Engineer: An aspartate in a loop of the target, ribonuclease VapC from a Thermoleophilaceae bacterium, hydrogen-bonds to the N-terminal end of this 81-residue minibinder.

The target is: MKLAYLDASAVVKLFKSEPESGALEAALGGSVLWTSSEIVAVEAWCAARRVDRPDRLMRVEEVLSKIELLAFGPEIRDRAAEPFARPLRALDAIHAATALTLRDDLDAFFAYDLNLSSAVAAEGLSVASPGAG

The starting binder is: MRRPSAETAGLLLASYARRGTGTPEAREILADYIERSDEEELYRMYRAAREYFPDASLEAIARVLGPEAAARLRERYERER

Structure prediction before any mutation:
Amino acid sequence: MKLAYLDASAVVKLFKSEPESGALEAALGGSVLWTSSEIVAVEAWCAARRVDRPDRLMRVEEVLSKIELLAFGPEIRDRAAEPFARPLRALDAIHAATALTLRDDLDAFFAYDLNLSSAVAAEGLSVASPGAG
Amino acid sequence: MRRPSAETAGLLLASYARRGTGTPEAREILADYIERSDEEELYRMYRAAREYFPDASLEAIARVLGPEAAARLRERYERER
Repeated sequence: MKLAYLDASAVVKLFKSEPESGALEAALGGSVLWTSSEIVAVEAWCAARRVDRPDRLMRVEEVLSKIELLAFGPEIRDRAAEPFARPLRALDAIHAATALTLRDDLDAFFAYDLNLSSAVAAEGLSVASPGAG
Repeated sequence: MRRPSAETAGLLLASYARRGTGTPEAREILADYIERSDEEELYRMYRAAREYFPDASLEAIARVLGPEAAARLRERYERER
């Protein structure tokens, strides 16, 4: 099995064409369960609306329908509030904490932010940033 | 897909119960886990789901597990708390 977790930066690349999007789609290929936090839906819609392009708005729902959105609850909230190896923005802490609930099964944490990637790697999760660099 | 841990299966169950929806892939994984698990594995999944989301609808969990399994696992969980 290949279980993937996508942070907001990864999700955005699936509906907004960026230099890394092709590599990301290729890495996510196969029979991978794609996961993220349910909070990523807010991040995705907010990101899409900043440009206000109709084609991008129509893609957001399609992309989100392919991702298993994991519920945000008290255990994840409490872990997100605990320290990480790097200071994290609140939503990034939620992504890290959500992915930690999957640690026994997670094959890759997909992210493009260096602070989040460093914090997640320090927790022992495998980080992927296809097409970066 | 290799068999998920009880923790991952519990998170999928709880997310379904809270959100009322899920991807076809997650539904298939969860259904397969429930079909192939023994009583102890089902209980570990149930406990994980209840611990991640204490507020999860017990009715929604029961719709996924079936009424007999849900009642049995709920009784054990409440007895052992």

Analyst: That is the target's Asp105. Every structure and outcome here is computed, and nothing is measured.

Engineer: The binder's loop residue Arg2 hydrogen-bonds to the backbone of target Met1 and Asp105 and salt-bridges to Asp107. What does R2K do?

Analyst: It leaves predicted binding about unchanged. Lysine only grazes Met1, so those polar links seem dispensable. Arg2 stays.

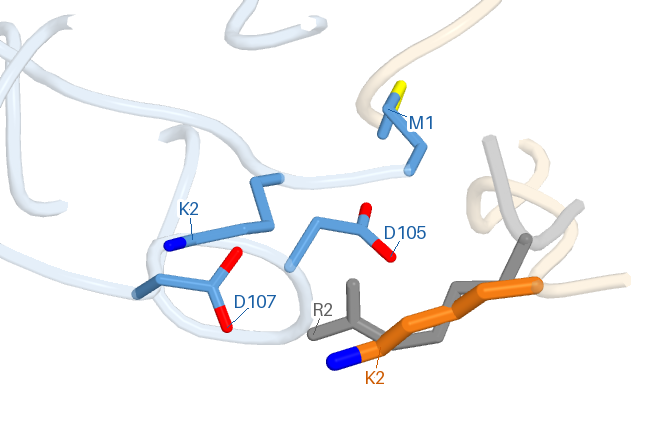
R2K near target Met1, Asp105 and Asp107, with the old side chain gray, the new one orange and target residues blue. Here and below, any dashes link polar atoms that lie close in one sampled model; the discussion ignores those that don't recur across predictions.

Engineer: Leu11, in the binder's first helix, rests on target Leu70 and Leu102. What should I expect from L11W?

Analyst: Expect weaker binding. Tryptophan hardly reaches those leucines, and binder Thr23 loses a hydrogen bond to target Glu68. The ring is probably too bulky to settle in.

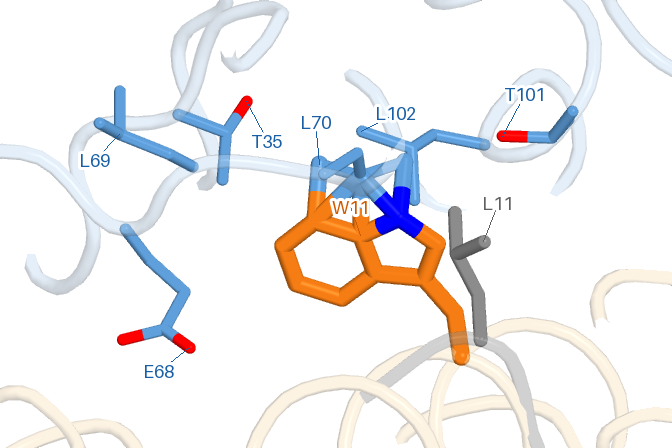
L11W near target Leu70, Thr101 and Leu102.

Engineer: The binder's loop residue Pro4 brushes target Asp105. Would P4V disrupt binding?

Analyst: No, predicted binding improves. Valine packs against Asp105, while binder Ser15 gains contact with target Leu70, and binder Glu25 with target Met1 and Leu33. Removing proline's ring may let the chain seat better. This candidate becomes the working design.

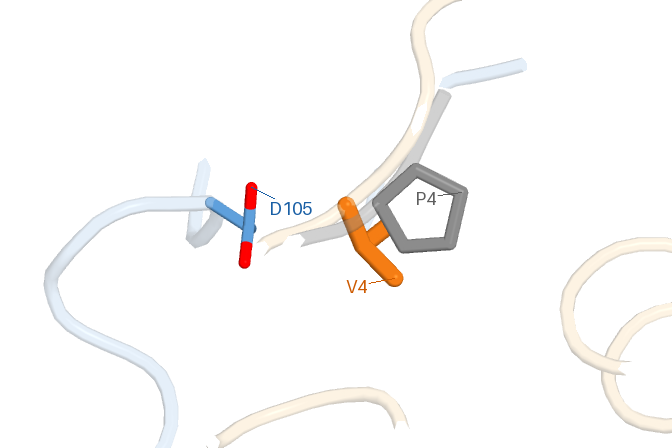
P4V beside target Asp105.

Engineer: Glu25, in the binder's second helix, lies on target Met1 and Leu33, and its loop residue Pro54 on target Pro74. True or false: E25K+P54Y binds less tightly?

Analyst: True, far less tightly in the prediction. Lysine adds hydrogen bonds to the backbone of target Gly30 and Val32, and tyrosine adds one to target Arg77. Those gains don't explain the drop, and neither mutation can be singled out.

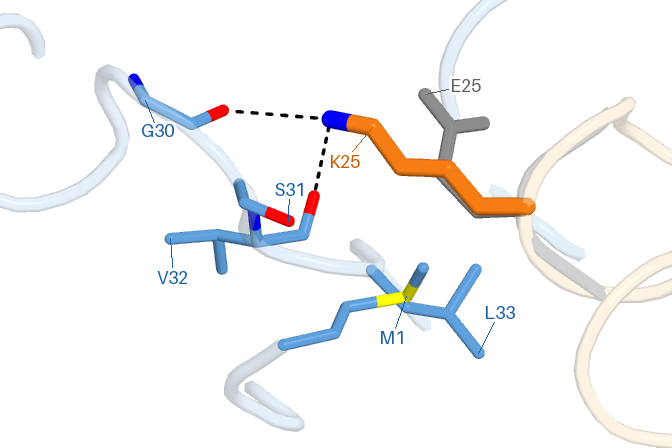
E25K near target Met1, Gly30, Val32 and Leu33.

Engineer: Glu7, in the binder's first helix, sits near target Asp104, and Tyr52, in its third, lies on target Glu75 and Thr101. Is E7A+Y52Q a stronger binder?

Analyst: Yes, it is modelled as stronger. Alanine skims Thr101, and glutamine meets target Ile76. Relieving repulsion from Asp104 plausibly helps, though the credit can't be divided. Both mutations join the working design.

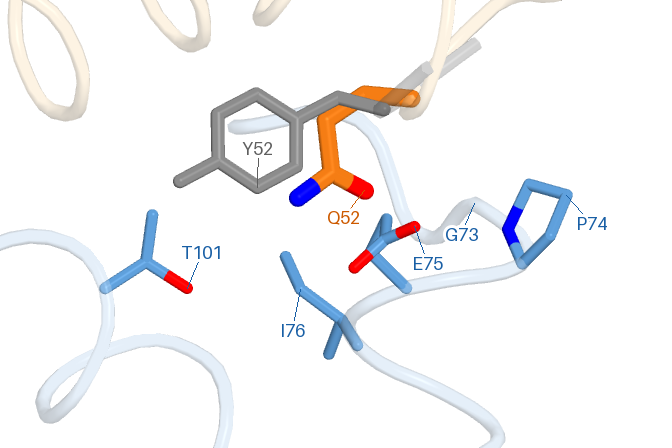
Y52Q near target Glu75, Ile76 and Thr101.

Engineer: In the binder's second helix, Ala26 contacts target Glu68, and Glu28 grazes target Met1. Is A26V+E28L likely to hurt?

Analyst: Yes, the predicted loss is large. Valine adds target Leu33 and leucine finds no steady partner, while binder Thr23 loses a hydrogen bond to Glu68. Valine may wedge the surfaces apart, but either mutation could be responsible.

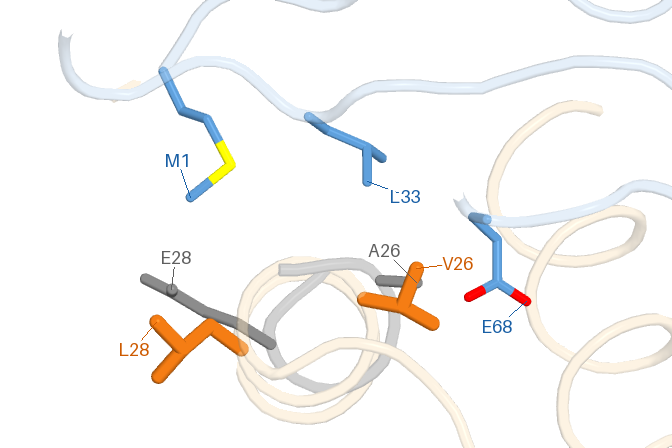
A26V+E28L near target Met1, Leu33 and Glu68.

Engineer: Binder Ala7 just reaches target Thr101. Explain what A7L does.

Analyst: It impairs predicted binding. Leucine touches Thr101 just as lightly, so the contacts offer no explanation.

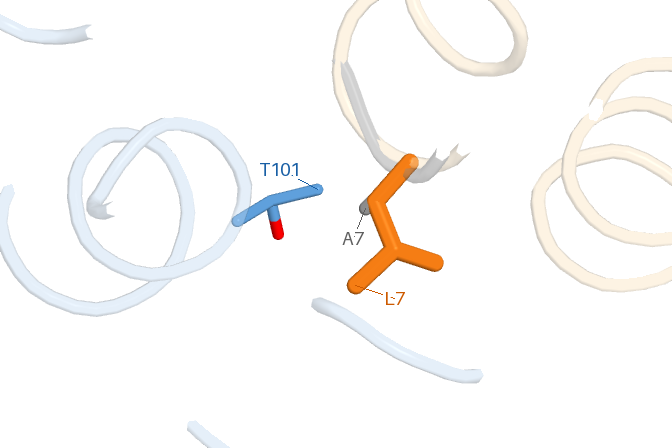
A7L beside target Thr101.

Engineer: Binder Gln52 leans on target Ile76. What is the expected effect of Q52D?

Analyst: It is expected to diminish binding. Aspartate leaves Ile76 and sits near target Glu75, where the like charges probably repel.

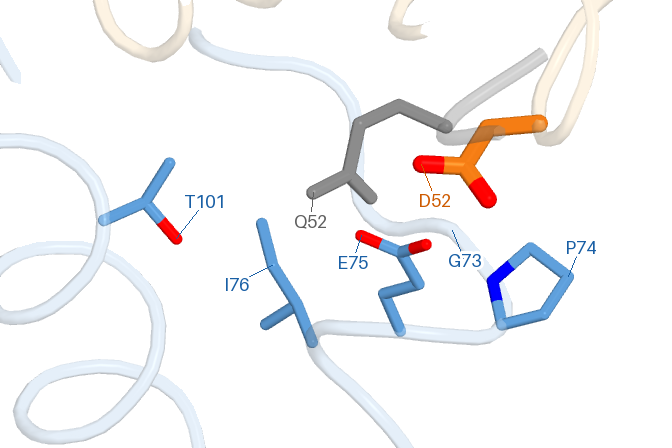
Q52D near target Glu75 and Ile76.

Engineer: The binder's loop residue Thr23 hydrogen-bonds to target Glu68 through backbone and side chain, while Asp32, in its second helix, has no steady partner. Would T23L+D32N disrupt binding?

Analyst: No, it enhances computed binding. Leucine keeps the backbone bond and spreads over target Leu33, Lys66, Ile67 and Glu68, while asparagine stays clear of the target. Broader nonpolar packing is the likely gain, though it isn't isolated. The working design takes both.

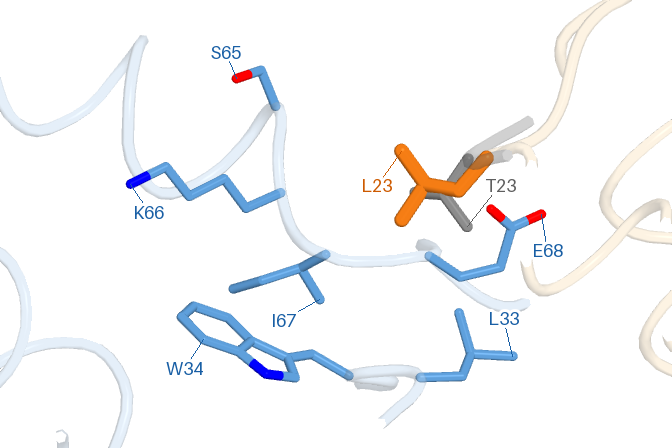
T23L near target Leu33, Lys66, Ile67 and Glu68.

Engineer: Binder Gln52 now touches target Glu75 and Ile76. True or false: Q52P binds less tightly?

Analyst: True, according to the prediction. Proline only skims target Pro74 and Glu75, and lacking an amide hydrogen, it may distort the binder's third helix.

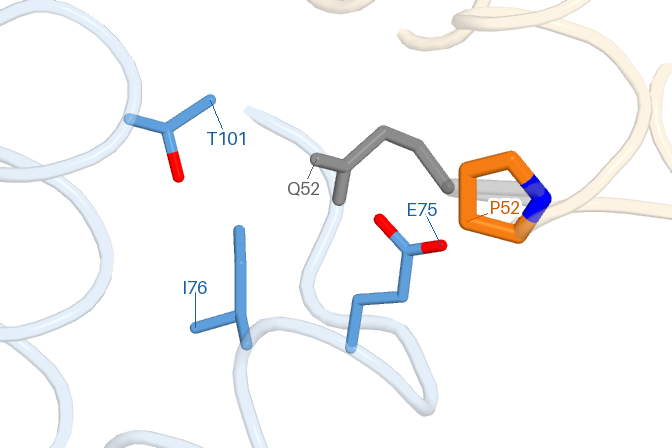
Q52P near target Glu75 and Ile76.

Engineer: Binder Leu11 now nestles against target Leu70, Ile76 and Thr101. Is L11M stronger?

Analyst: No, it is predicted to be weaker. Methionine also reaches target Ala71 and Leu102, but binder Leu23 comes off target Leu33, and binder Gln52 off Ile76. The longer, flexible chain may shift the fit.

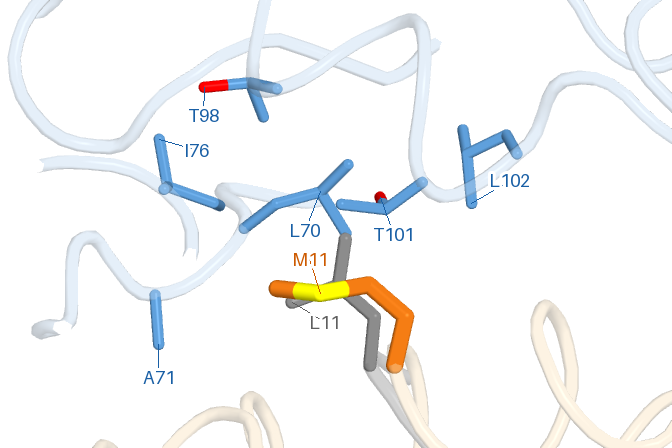
L11M among target Leu70, Ala71, Ile76, Thr101 and Leu102.

Engineer: The binder's loop residue Gly22 brushes target Glu68. Is L11M+G22S, which also replaces that same leucine, likely to hurt?

Analyst: Yes, it likely does in the model. Serine still only brushes Glu68, and methionine spreads as before. L11M loses ground alone, so it is the probable cause.

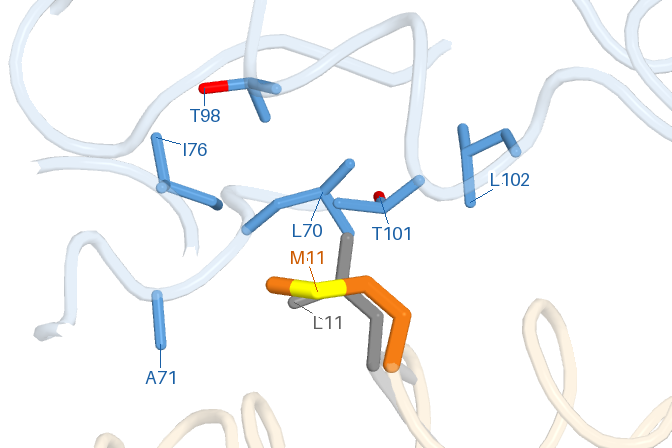
L11M, from L11M+G22S, near target Leu70, Ile76 and Leu102.

Engineer: Glu51, in the binder's third helix, lies against the like-charged target Glu75. What does E51R do?

Analyst: Predicted binding is essentially unchanged. Arginine rests on Glu75, but binder Gln52 loses that contact, perhaps offsetting the charge relief. Glu51 stays.

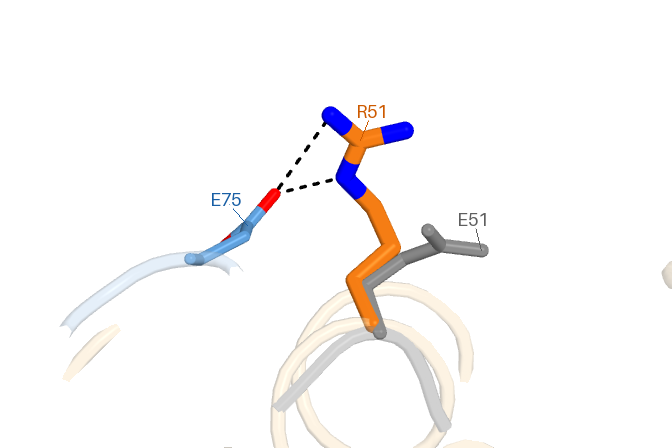
E51R beside target Glu75.

Engineer: With binder Gly22 still by target Glu68 and binder Glu51 by target Glu75, what should G22S+E51R do?

Analyst: It is expected to have no clear effect. Serine grazes Glu68 and arginine now salt-bridges to Glu75, but binder Thr8 loses packing against target Asp105. The working design stands.

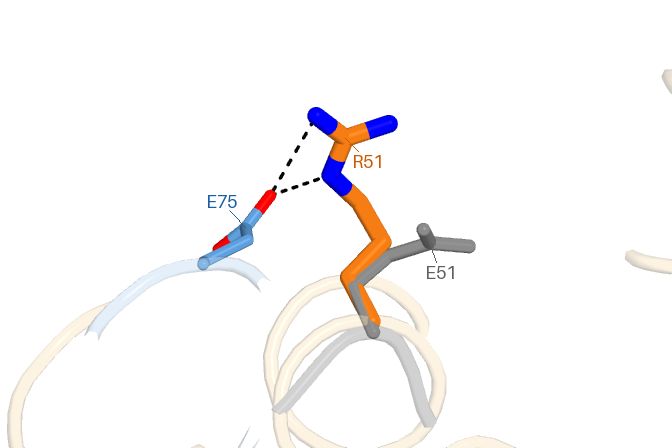
E51R, from G22S+E51R, beside target Glu75.

Engineer: Binder Leu23 covers target Leu33 and Lys66 through Glu68, and binder Gln52 touches target Glu75 and Ile76. Would L23T+Q52L disrupt binding?

Analyst: Yes, predicted binding weakens. Threonine regains its side-chain bond to Glu68 but gives up the wider patch, and Leu52 shifts to target Thr101. That fits a preference for binder Leu23, though the mutation at 52 may contribute.

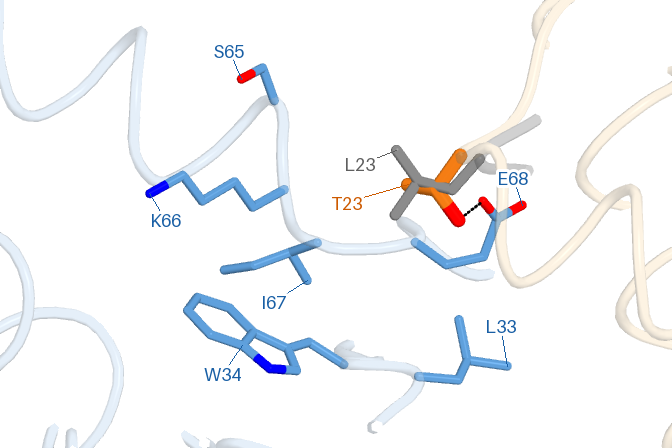
L23T near target Leu33, Lys66, Ile67 and Glu68.

Engineer: Ser15, in the binder's first helix, touches target Leu70 and hydrogen-bonds to the Ala71 backbone, while binder Glu51 faces target Glu75. True or false: S15T+E51R binds less tightly?

Analyst: False, modelled binding is roughly equal. Threonine's hydroxyl keeps the bond, its side chain also reaches target Glu68, and arginine again pairs with Glu75. Neither is carried forward.

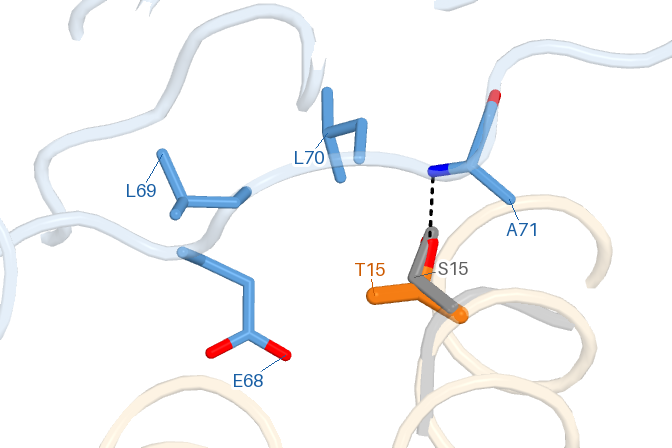
S15T near target Glu68, Leu70 and Ala71.

Engineer: Binder Glu25 lies on target Met1 and Leu33, and binder Ala26 on target Leu33 and Glu68. Is E25L+A26I stronger?

Analyst: No, it is computed to be weaker. Both keep their partners, but binder Leu23 leaves Leu33, and binder Arg18 loses packing on target Glu38 and Ala71. Crowding at 26 would fit the valine candidate too, though neither isolates it.

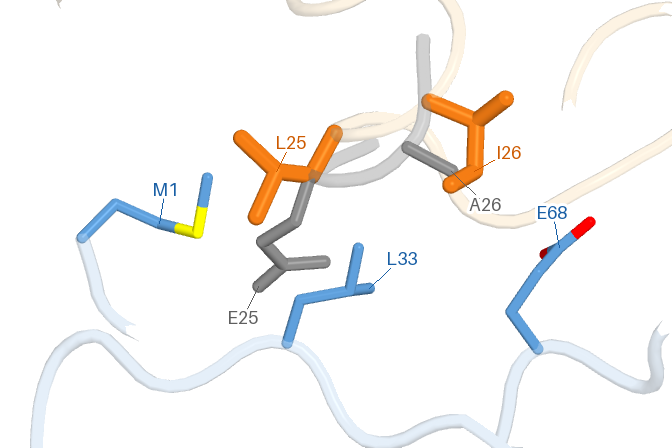
E25L+A26I near target Met1, Leu33 and Glu68.

Engineer: Binder Glu28 grazes target Met1, and binder Gln52 touches target Glu75 and Ile76. Is E28K+Q52S likely to hurt?

Analyst: No, the predicted interaction stays about the same. Lysine has no steady partner, and serine only skims target Gly73 through Glu75, so the Ile76 contact seems optional. Neither mutation is kept.

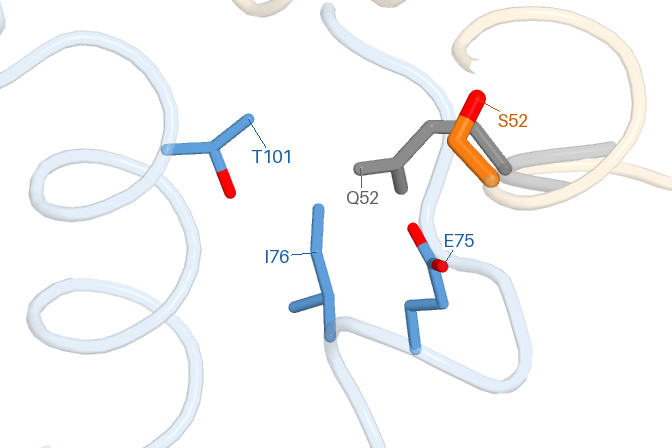
Q52S near target Glu75 and Ile76.

Engineer: Which design comes out best overall?

Analyst: The one carrying P4V+E7A+T23L+D32N+Y52Q, predicted to bind far better than the start, with a confidently modelled interface.

Its sequence is: MRRVSAATAGLLLASYARRGTGLPEAREILANYIERSDEEELYRMYRAAREQFPDASLEAIARVLGPEAAARLRERYERER

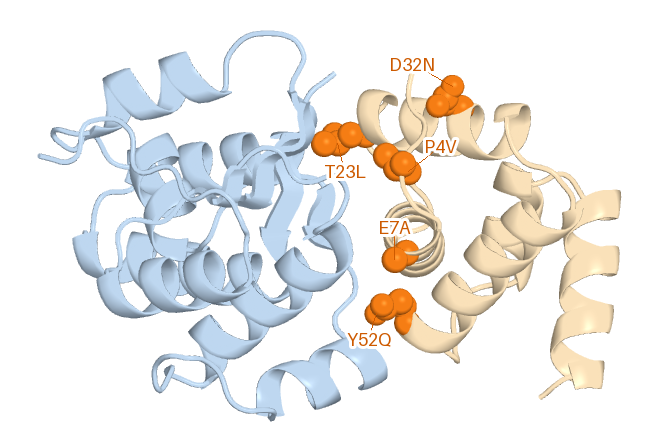
The final complex, with the target pale blue, the binder pale orange and side chains that differ from the start as orange spheres.

Engineer: What does this target want from a binder?

Analyst: The predictions favor leucine at binder position 11, against target Leu70, Ile76 and Thr101, and valine at 4, against target Asp105. With paired mutations as the evidence, they also favor leucine at 23 over target Leu33 and Ile67, alanine at 7 and 26, and a neutral polar residue at 52.

The best model retains hydrogen bonds from binder Ser5 and Thr8 to target Asp105 and from binder Ser15 to the target's Ala71 backbone, plus a salt bridge from binder Arg18 to target Glu38. Of these positions, only 15 is varied, and it appears to accept threonine.

The predictions disfavor tryptophan or methionine at binder position 11, leucine at 7, aspartate or proline at 52, and probably branched side chains at 26. Extra hydrogen bonds or salt bridges at the edges bring no predicted gain in these candidates.